Scientist: Our target is RraB, a bacterial inhibitor of ribonuclease E. The site spans a sheet, its edge strand and a nearby helix, and the binder is a nanobody.

Target: MQTAAADTDLLETLDGQGDDFSVPRDVDFLMRAPSHEKATVAAGFINDHQYGVATTQKLNGEHTVSVTIHMAIQQHVVLSVSGFMECVASLFGLDYDGWGCTAQKHQP

Starting binder: QVQLVESGGGLVQPRGSLRLSCAASGFIGSFNYMSWYRQAPGKEREMVSTIRTRSGSANYSDSVKGRFTISRDNAKNTVYLHMNSLKPEDTAVYYCNAIWANMEPWGQGTQVTVSS

Modelled complex:
């Protein structure tokens, strides 16, 4: 499972930076589309069902969809959401590029 | 705060080699892209190489193709630029850049000088 392994690697890096996974933050899930039309359709599906806030843009000549969810990143939670986003990308003919977020330090 | 920190620059002789590193802190994730740019004195900043972080697919400017290699260590959220067959024309400040959704952080730069 390449997505699960990649997500685990990201969580290990965040843990090494002292991140508090329970603190909600904006998490972006990234997809690449072969066309503007496919990006727009996938973004529309996500927005219509309120799975997150999806935006489309063209980055370095590629069409992308960015889905933002305000969420905690405990392993079980983020792996489940990441897996869902990979499935959505596949259903709409997009490539899933993983997720990213800002590190959140432990609150005193 | 998201920070990119370049290292590995220095003085090198022509046809020498150098490895630059760019480490990200305060952000962990699949940036859409991480890139190297360079700027020589009195010149415009130019793209050197870019990599898609998840797939590892890379692109290079014509001036460095075959001589430079960009690579990434996902576990360290770090990108490298392996520079071989260096020329005096490669002398510049090298900057790391990343693109993530609506963010585009830049590093402070690292000086590379190829003696003439």
């Amino acid at each position: 499972m390449q997505t699960a392994a990649a997500d685990t690697d990201l969580l290990e890096t965040l843990d090494g930076q002292g991140d508090d996974f329970s603190v909600p933050r904006d998490v972006d899930f990234l997809m690449r589309a072969p066309s503007h039309e496919k990006a727009t359709v996938a973004a529309g599906f996500i927005n219509d069902h309120q799975y997150g806030v999806a935006t489309t843009q063209k980055l370095n000549g590629e069409h992308t969809v960015s889905v933002t969810i305000h969420m905690a990143i405990q392993q079980h939670v983020v792996l489940s959401v990441s897996g869902f986003m990979e499935c959505v990308a596949s259903l709409f003919g997009l490539d899933y590029d993983g997720w990213g977020c800002t590190a959140q330090k432990h609150q005193p | 705060q998201v920070q990119l920190v370049e290292s590995g620059g220095g003085l090198v002789q022509p046809r020498g080699s150098l490895r630059l590193s760019c480490a990200a802190s305060g952000f962990i994730g699949s940036f859409n892209y991480m890139s190297w740019y360079r700027q020589a004195p009195g010149k415009e900043r130019e793209m050197v190489s870019t990599i898609r972080t998840r797939s590892g697919s890379a692109n290079y400017s014509d001036s460095v193709k075959g001589r430079f290699t960009i690579s990434r260590d996902n576990a360290k959220n770090t990108v490298y630029l392996h520079m071989n067959s260096l020329k005096p024309e490669d002398t510049a400040v090298y900057y790391c850049n990343a693109i993530w959704a609506n963010m585009e952080p830049w590093g402070q730069g690292t000086q590379v000088t190829v003696s003439s």

How do they meet?

Colleague: The complexes are modelled and every binding outcome is predicted, not measured. Numbering runs sequentially along each chain, and residues are the binder's unless I say target. CDR1 pairs its backbone with target W99, C101 and A103, while CDR2 and CDR3 reach over the sheet.

Scientist: Take N102→K in CDR3. Is binding up, down or flat?

Colleague: Up, by prediction, so this becomes the working design. The asparagine has no lasting partner, and lysine only grazes target Q57, so the contacts don't explain the gain.

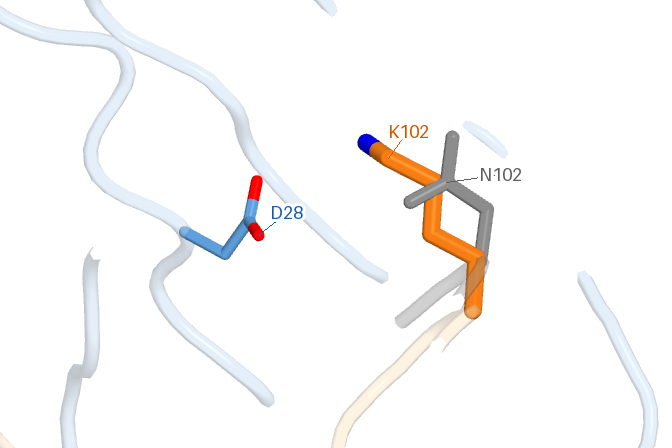
N102→K near target D28, with the old side chain gray, the new one orange and target residues blue. Dashes in these pictures mark polar contacts in a single prediction; some don't hold up in repeat predictions, and the text doesn't count them.

Scientist: Stronger or weaker with S30→G, Y33→F and R52→A?

Colleague: Predicted weaker, with no reliable placement. Phenylalanine lacks the hydroxyl that bonds to target E62, and alanine cannot replace arginine's salt bridges to target E62 and D97. Glycine may also loosen the backbone pairing with target W99.

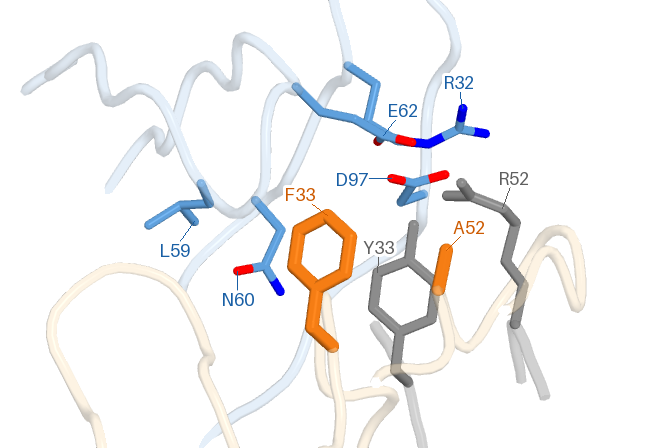
Y33→F and R52→A near target E62 and D97.

Scientist: Rate G26→D as positive, negative or null for affinity.

Colleague: Strongly negative, the prediction says. Glycine's backbone hydrogen-bonds to target Q17 and A103, whereas the variant has no convincing pose. The spot may lack room for a charged side chain, or need a backbone shape that glycine adopts easily.

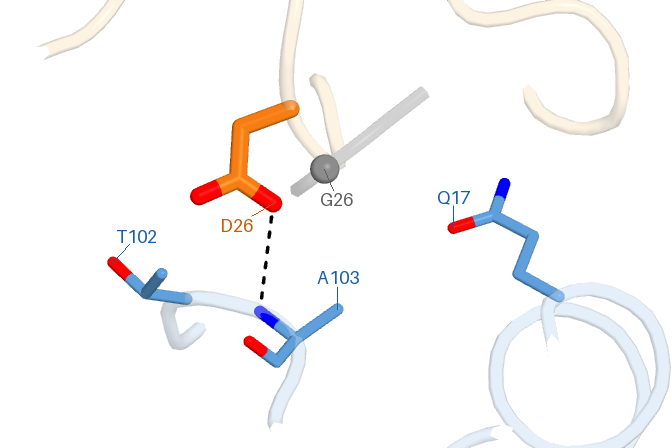
G26→D near target Q17 and A103.

Scientist: How do F27→Y, I28→L, R52→L and A101→D affect recognition?

Colleague: Predicted recognition suffers, and the pose is uncertain. F27 lies against target G100 and C101, and I28 against target L14 and W99, fits that small changes might disturb. Leucine removes R52's charge, while D101 could repel target D28. No swap can be singled out.

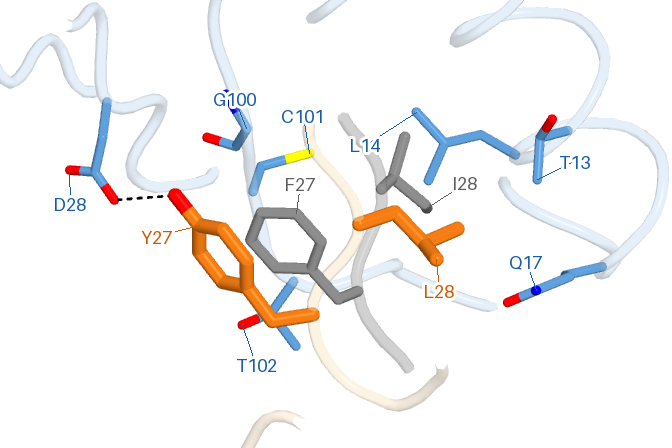
I28→L and F27→Y near target L14, G100 and C101.

Scientist: With F27→W, S30→T and N32→Y, would binding get stronger?

Colleague: Yes, in the model, and all three carry forward. Tryptophan's larger ring extends the packing to target T102, and threonine keeps the backbone bond to target W99. Position 32 trades a hydrogen bond to target D97 for one to target E62, and now covers target L30, T64 and D97 as well as L59. The broader aromatic coverage plausibly outweighs I99 slipping off target L59.

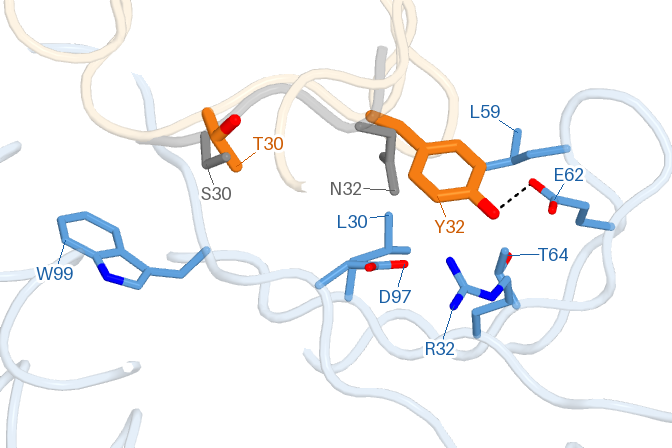
N32→Y and S30→T near target L30, E62 and W99.

Scientist: Up, down or flat for G29→P, R52→D, R54→H and A101→G?

Colleague: Far down, as computed, with no dependable pose. Aspartate puts a negative charge where R52 pairs with target D97, which R54 also touches. Proline could distort CDR1, and glycine could loosen position 101's backbone bond to target Q57.

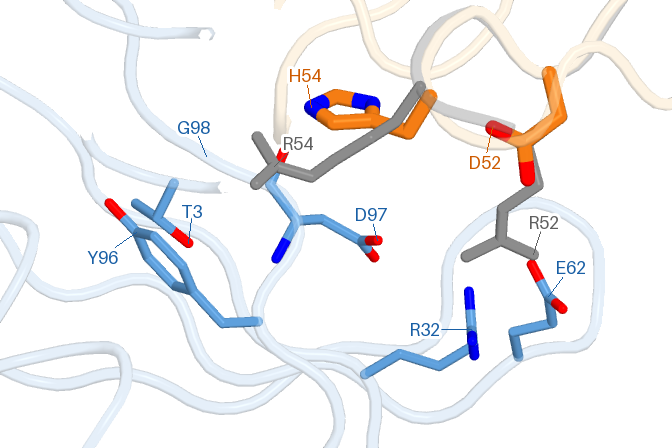
R54→H and R52→D, overlaid on the earlier pose, near target E62 and D97.

Scientist: Stronger or weaker with R54→K, I99→M, W100→F and M103→I?

Colleague: Predicted stronger, giving a new working design. Flexible methionine rests on target L59, which isoleucine only brushes. Phenylalanine keeps tryptophan's contacts with target D28, L30 and W99 and adds target G98 and G100. K54 stays against target D97, and position 103 still has no stable partner.

Nearby, A101 settles against target D28, while K102 gains a salt bridge to it and a hydrogen bond to target T68. Perhaps the smaller ring lets CDR3 sit closer, though no swap is isolated. A few contacts go, including Y33's hydrogen bond to target E62.

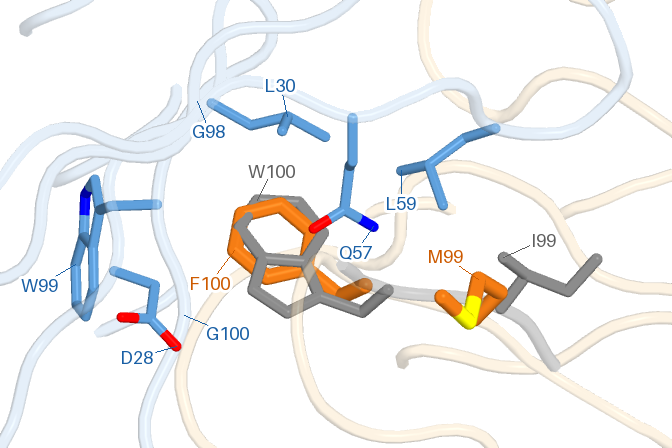
W100→F and I99→M near target D28, L30 and L59.

Scientist: Are I28→K, T30→Q and R52→K positive, negative or null?

Colleague: Strongly negative for predicted affinity. K28 keeps the backbone bond and reaches target Q17, but gives up packing against target D19, I73, W99 and A103. A charge probably suits that largely nonpolar patch poorly. Q30 loses the backbone bond to target W99, while K52 preserves the salt bridge to target E62.

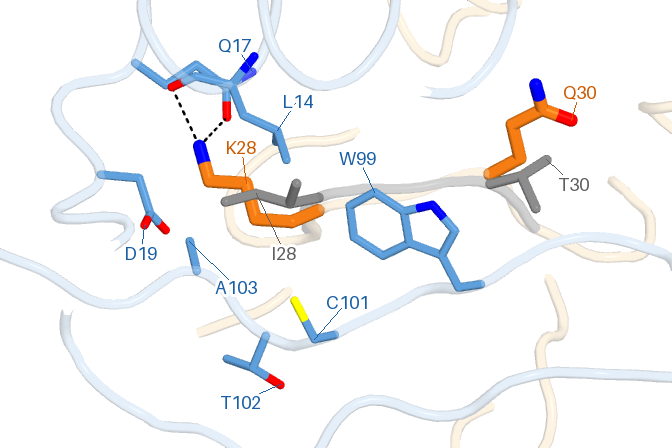
I28→K and T30→Q near target L14, Q17 and W99.

Scientist: What do W27→I and Y32→K do to recognition?

Colleague: It suffers badly in the model, and no clear pose emerges. Two rings disappear, one lying along target G100 to T102, the other covering target L30 and L59. Lysine might pair with target E62, but probably cannot replace tyrosine's flat surface.

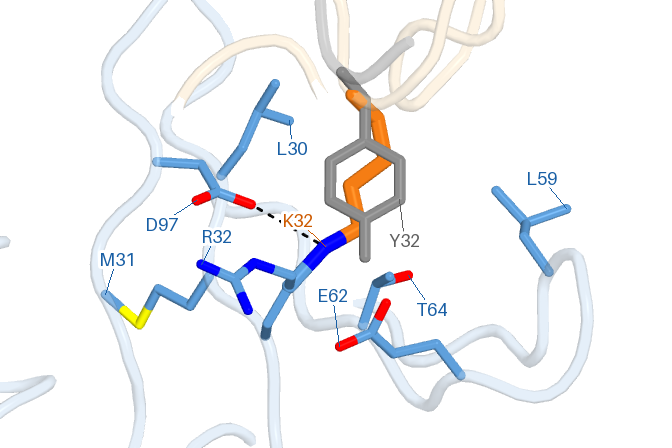
Y32→K near target L30, L59 and E62.

Scientist: Would Y33→F with E104→D strengthen binding?

Colleague: Yes, it is expected to, and both join the working design. Either ring at 33 rests on target N60, and tyrosine's hydrogen bond is already gone, so its hydroxyl may be dispensable. Neither acid at 104 holds a target contact, and K54 stops packing against target D97. The contacts leave this gain unexplained.

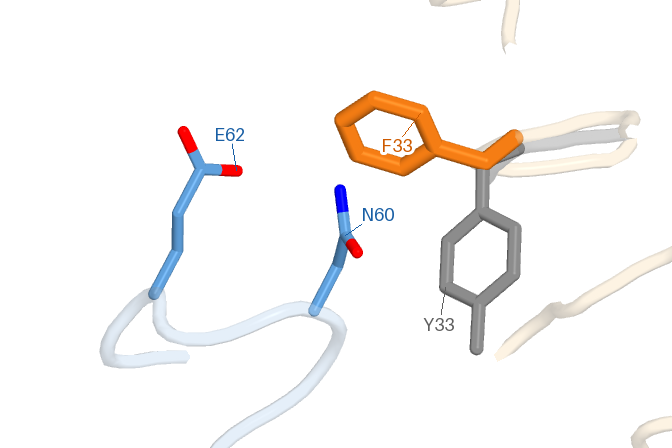
Y33→F near target N60 and E62.

Scientist: Up, down or flat for I28→P, T30→D and R52→G?

Colleague: Sharply down, by prediction, without a trustworthy pose. Proline lacks a backbone amide hydrogen, which could break the pairing with target C101. Aspartate replaces the threonine against target G98, bringing negative charge toward an acidic surface, and glycine cannot bridge to target E62.

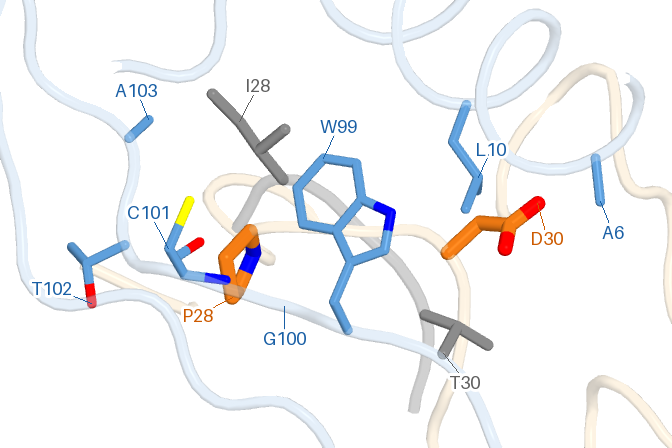
I28→P and T30→D, overlaid on the earlier pose, near target W99 and C101.

Scientist: Stronger or weaker with F33→L?

Colleague: Neither; predicted binding is about equal, so F33 stays. Leucine also rests on target N60, suggesting that contact needs no ring, although Y32 loses its contact with target T64.

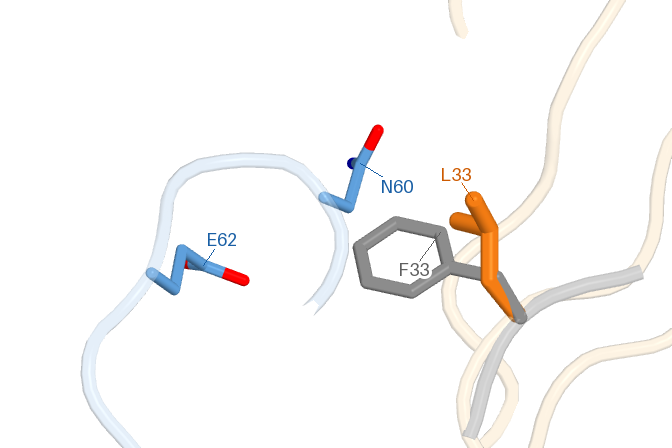
F33→L near target N60 and E62.

Scientist: How would you rate W27→I, Y32→R, A101→G and K102→R for affinity?

Colleague: Very negative, as modelled, with no settled placement. Again the rings at 27 and 32 go, and arginine at 32 might be repelled by target R32. The CDR3 swaps alter two residues holding target D28, so the cause could lie in either loop.

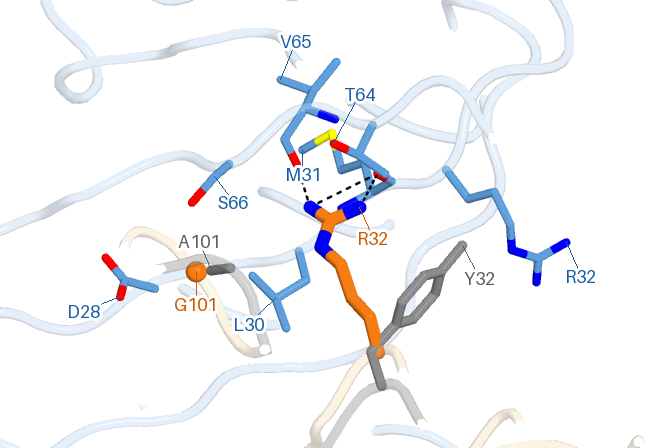
Y32→R and A101→G near target D28, L30 and R32.

Scientist: How does recognition respond to I28→M, T30→L and A101→G?

Colleague: It is predicted to fall steeply. Methionine keeps the backbone bond but misses target D19, I73 and W99, so being hydrophobic may not be enough. Leucine loses threonine's hold on target G98 and W99, and glycine loses the bond to target Q57. W27 and Y32 also shed packing, although Y32 gains a hydrogen bond to target R32.

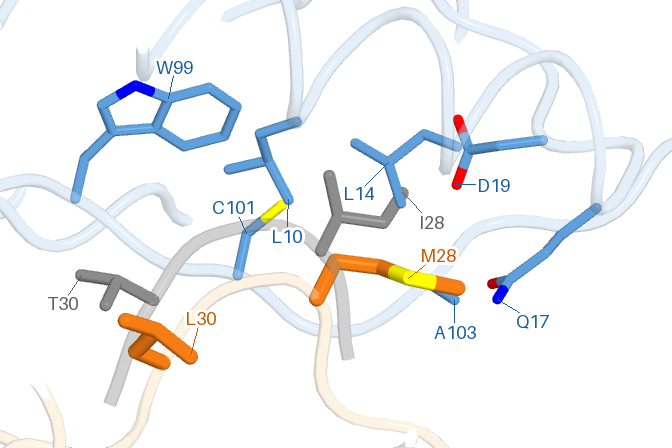
I28→M and T30→L near target L14, W99 and C101.

Scientist: If the binder carried K102→L, would it bind more strongly?

Colleague: No, predicted binding is much weaker. Leucine can form neither the salt bridge to target D28 nor the hydrogen bond to target T68, and merely skims both. T30 also loses its hold on target G98 and W99, suggesting the lysine helps seat the wider interface.

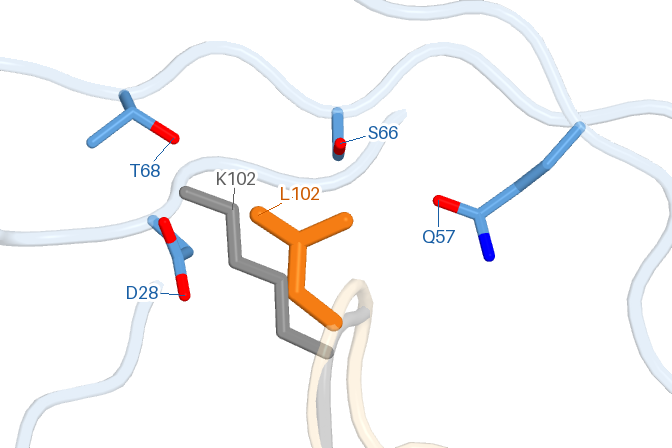
K102→L near target D28 and T68.

Scientist: Up, down or flat with W27→Q, I28→W and K54→R?

Colleague: Far down in the model, and the binder shifts. Glutamine loses tryptophan's packing. W28, perhaps too bulky for isoleucine's niche, lies against target Q17 without the backbone bond to target C101, and G26 loses its bond to target A103. R54 gains contacts, including a salt bridge to target D7, that apparently cannot compensate.

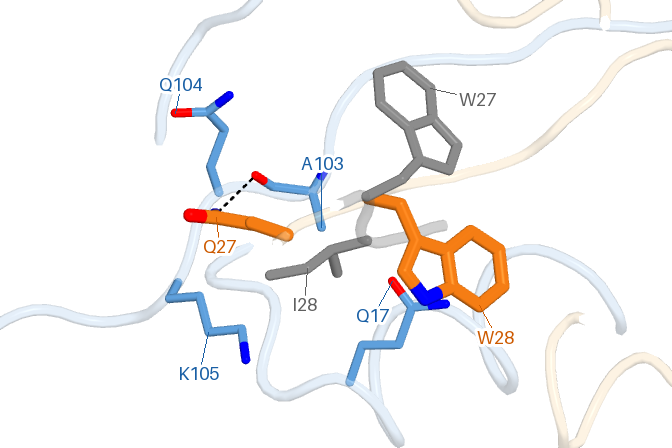
I28→W and W27→Q near target Q17 and A103, with the old binder overlaid on the new pose.

Scientist: Stronger or weaker with G26→A, W27→Y and R52→S?

Colleague: Much weaker by prediction, with the pose unresolved. Even alanine may disturb glycine's fit beside target Q17 and A103. Tyrosine offers less surface than tryptophan, and serine cannot form the salt bridge to target E62. Their effects can't be separated.

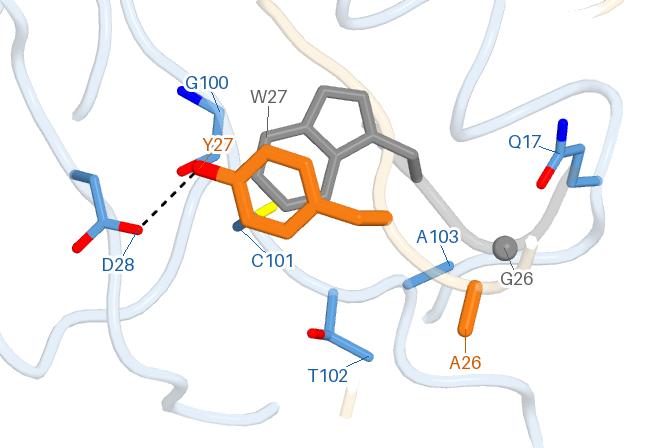
W27→Y and G26→A near target Q17, T102 and A103.

Scientist: Which design comes out best?

Colleague: The one carrying F27→W, S30→T, N32→Y, Y33→F, R54→K, I99→M, W100→F, N102→K, M103→I and E104→D. It is predicted to bind far better than the start, with a confidently modelled interface.

Final binder: QVQLVESGGGLVQPRGSLRLSCAASGWIGTFYFMSWYRQAPGKEREMVSTIRTKSGSANYSDSVKGRFTISRDNAKNTVYLHMNSLKPEDTAVYYCNAMFAKIDPWGQGTQVTVSS

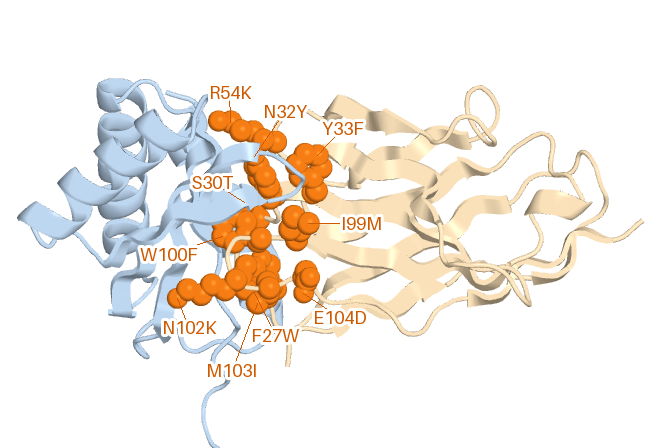
The final complex, with the target pale blue, the binder pale orange and side chains that differ from the start as orange spheres.

Scientist: So what does this target want?

Colleague: The predictions favor a CDR1 backbone paired with target W99, C101 and A103, using glycine at 26, isoleucine at 28 and a small residue such as threonine at 30. They favor broad rings at 27 and 32, while 33 accepts phenylalanine or leucine. In CDR3, M99 and F100 cover the target's leucines, and A101 fits beside target D28. Positive charges suit 102 and probably 52, facing target D28 and E62 respectively.

They disfavor a side chain at 26, charge, proline or extra bulk at 28, long side chains at 30, and losing the rings at 27 and 32 or either salt bridge. Only the lessons at 26, 33 and 102 rest on single swaps; the others are inferred from combined changes.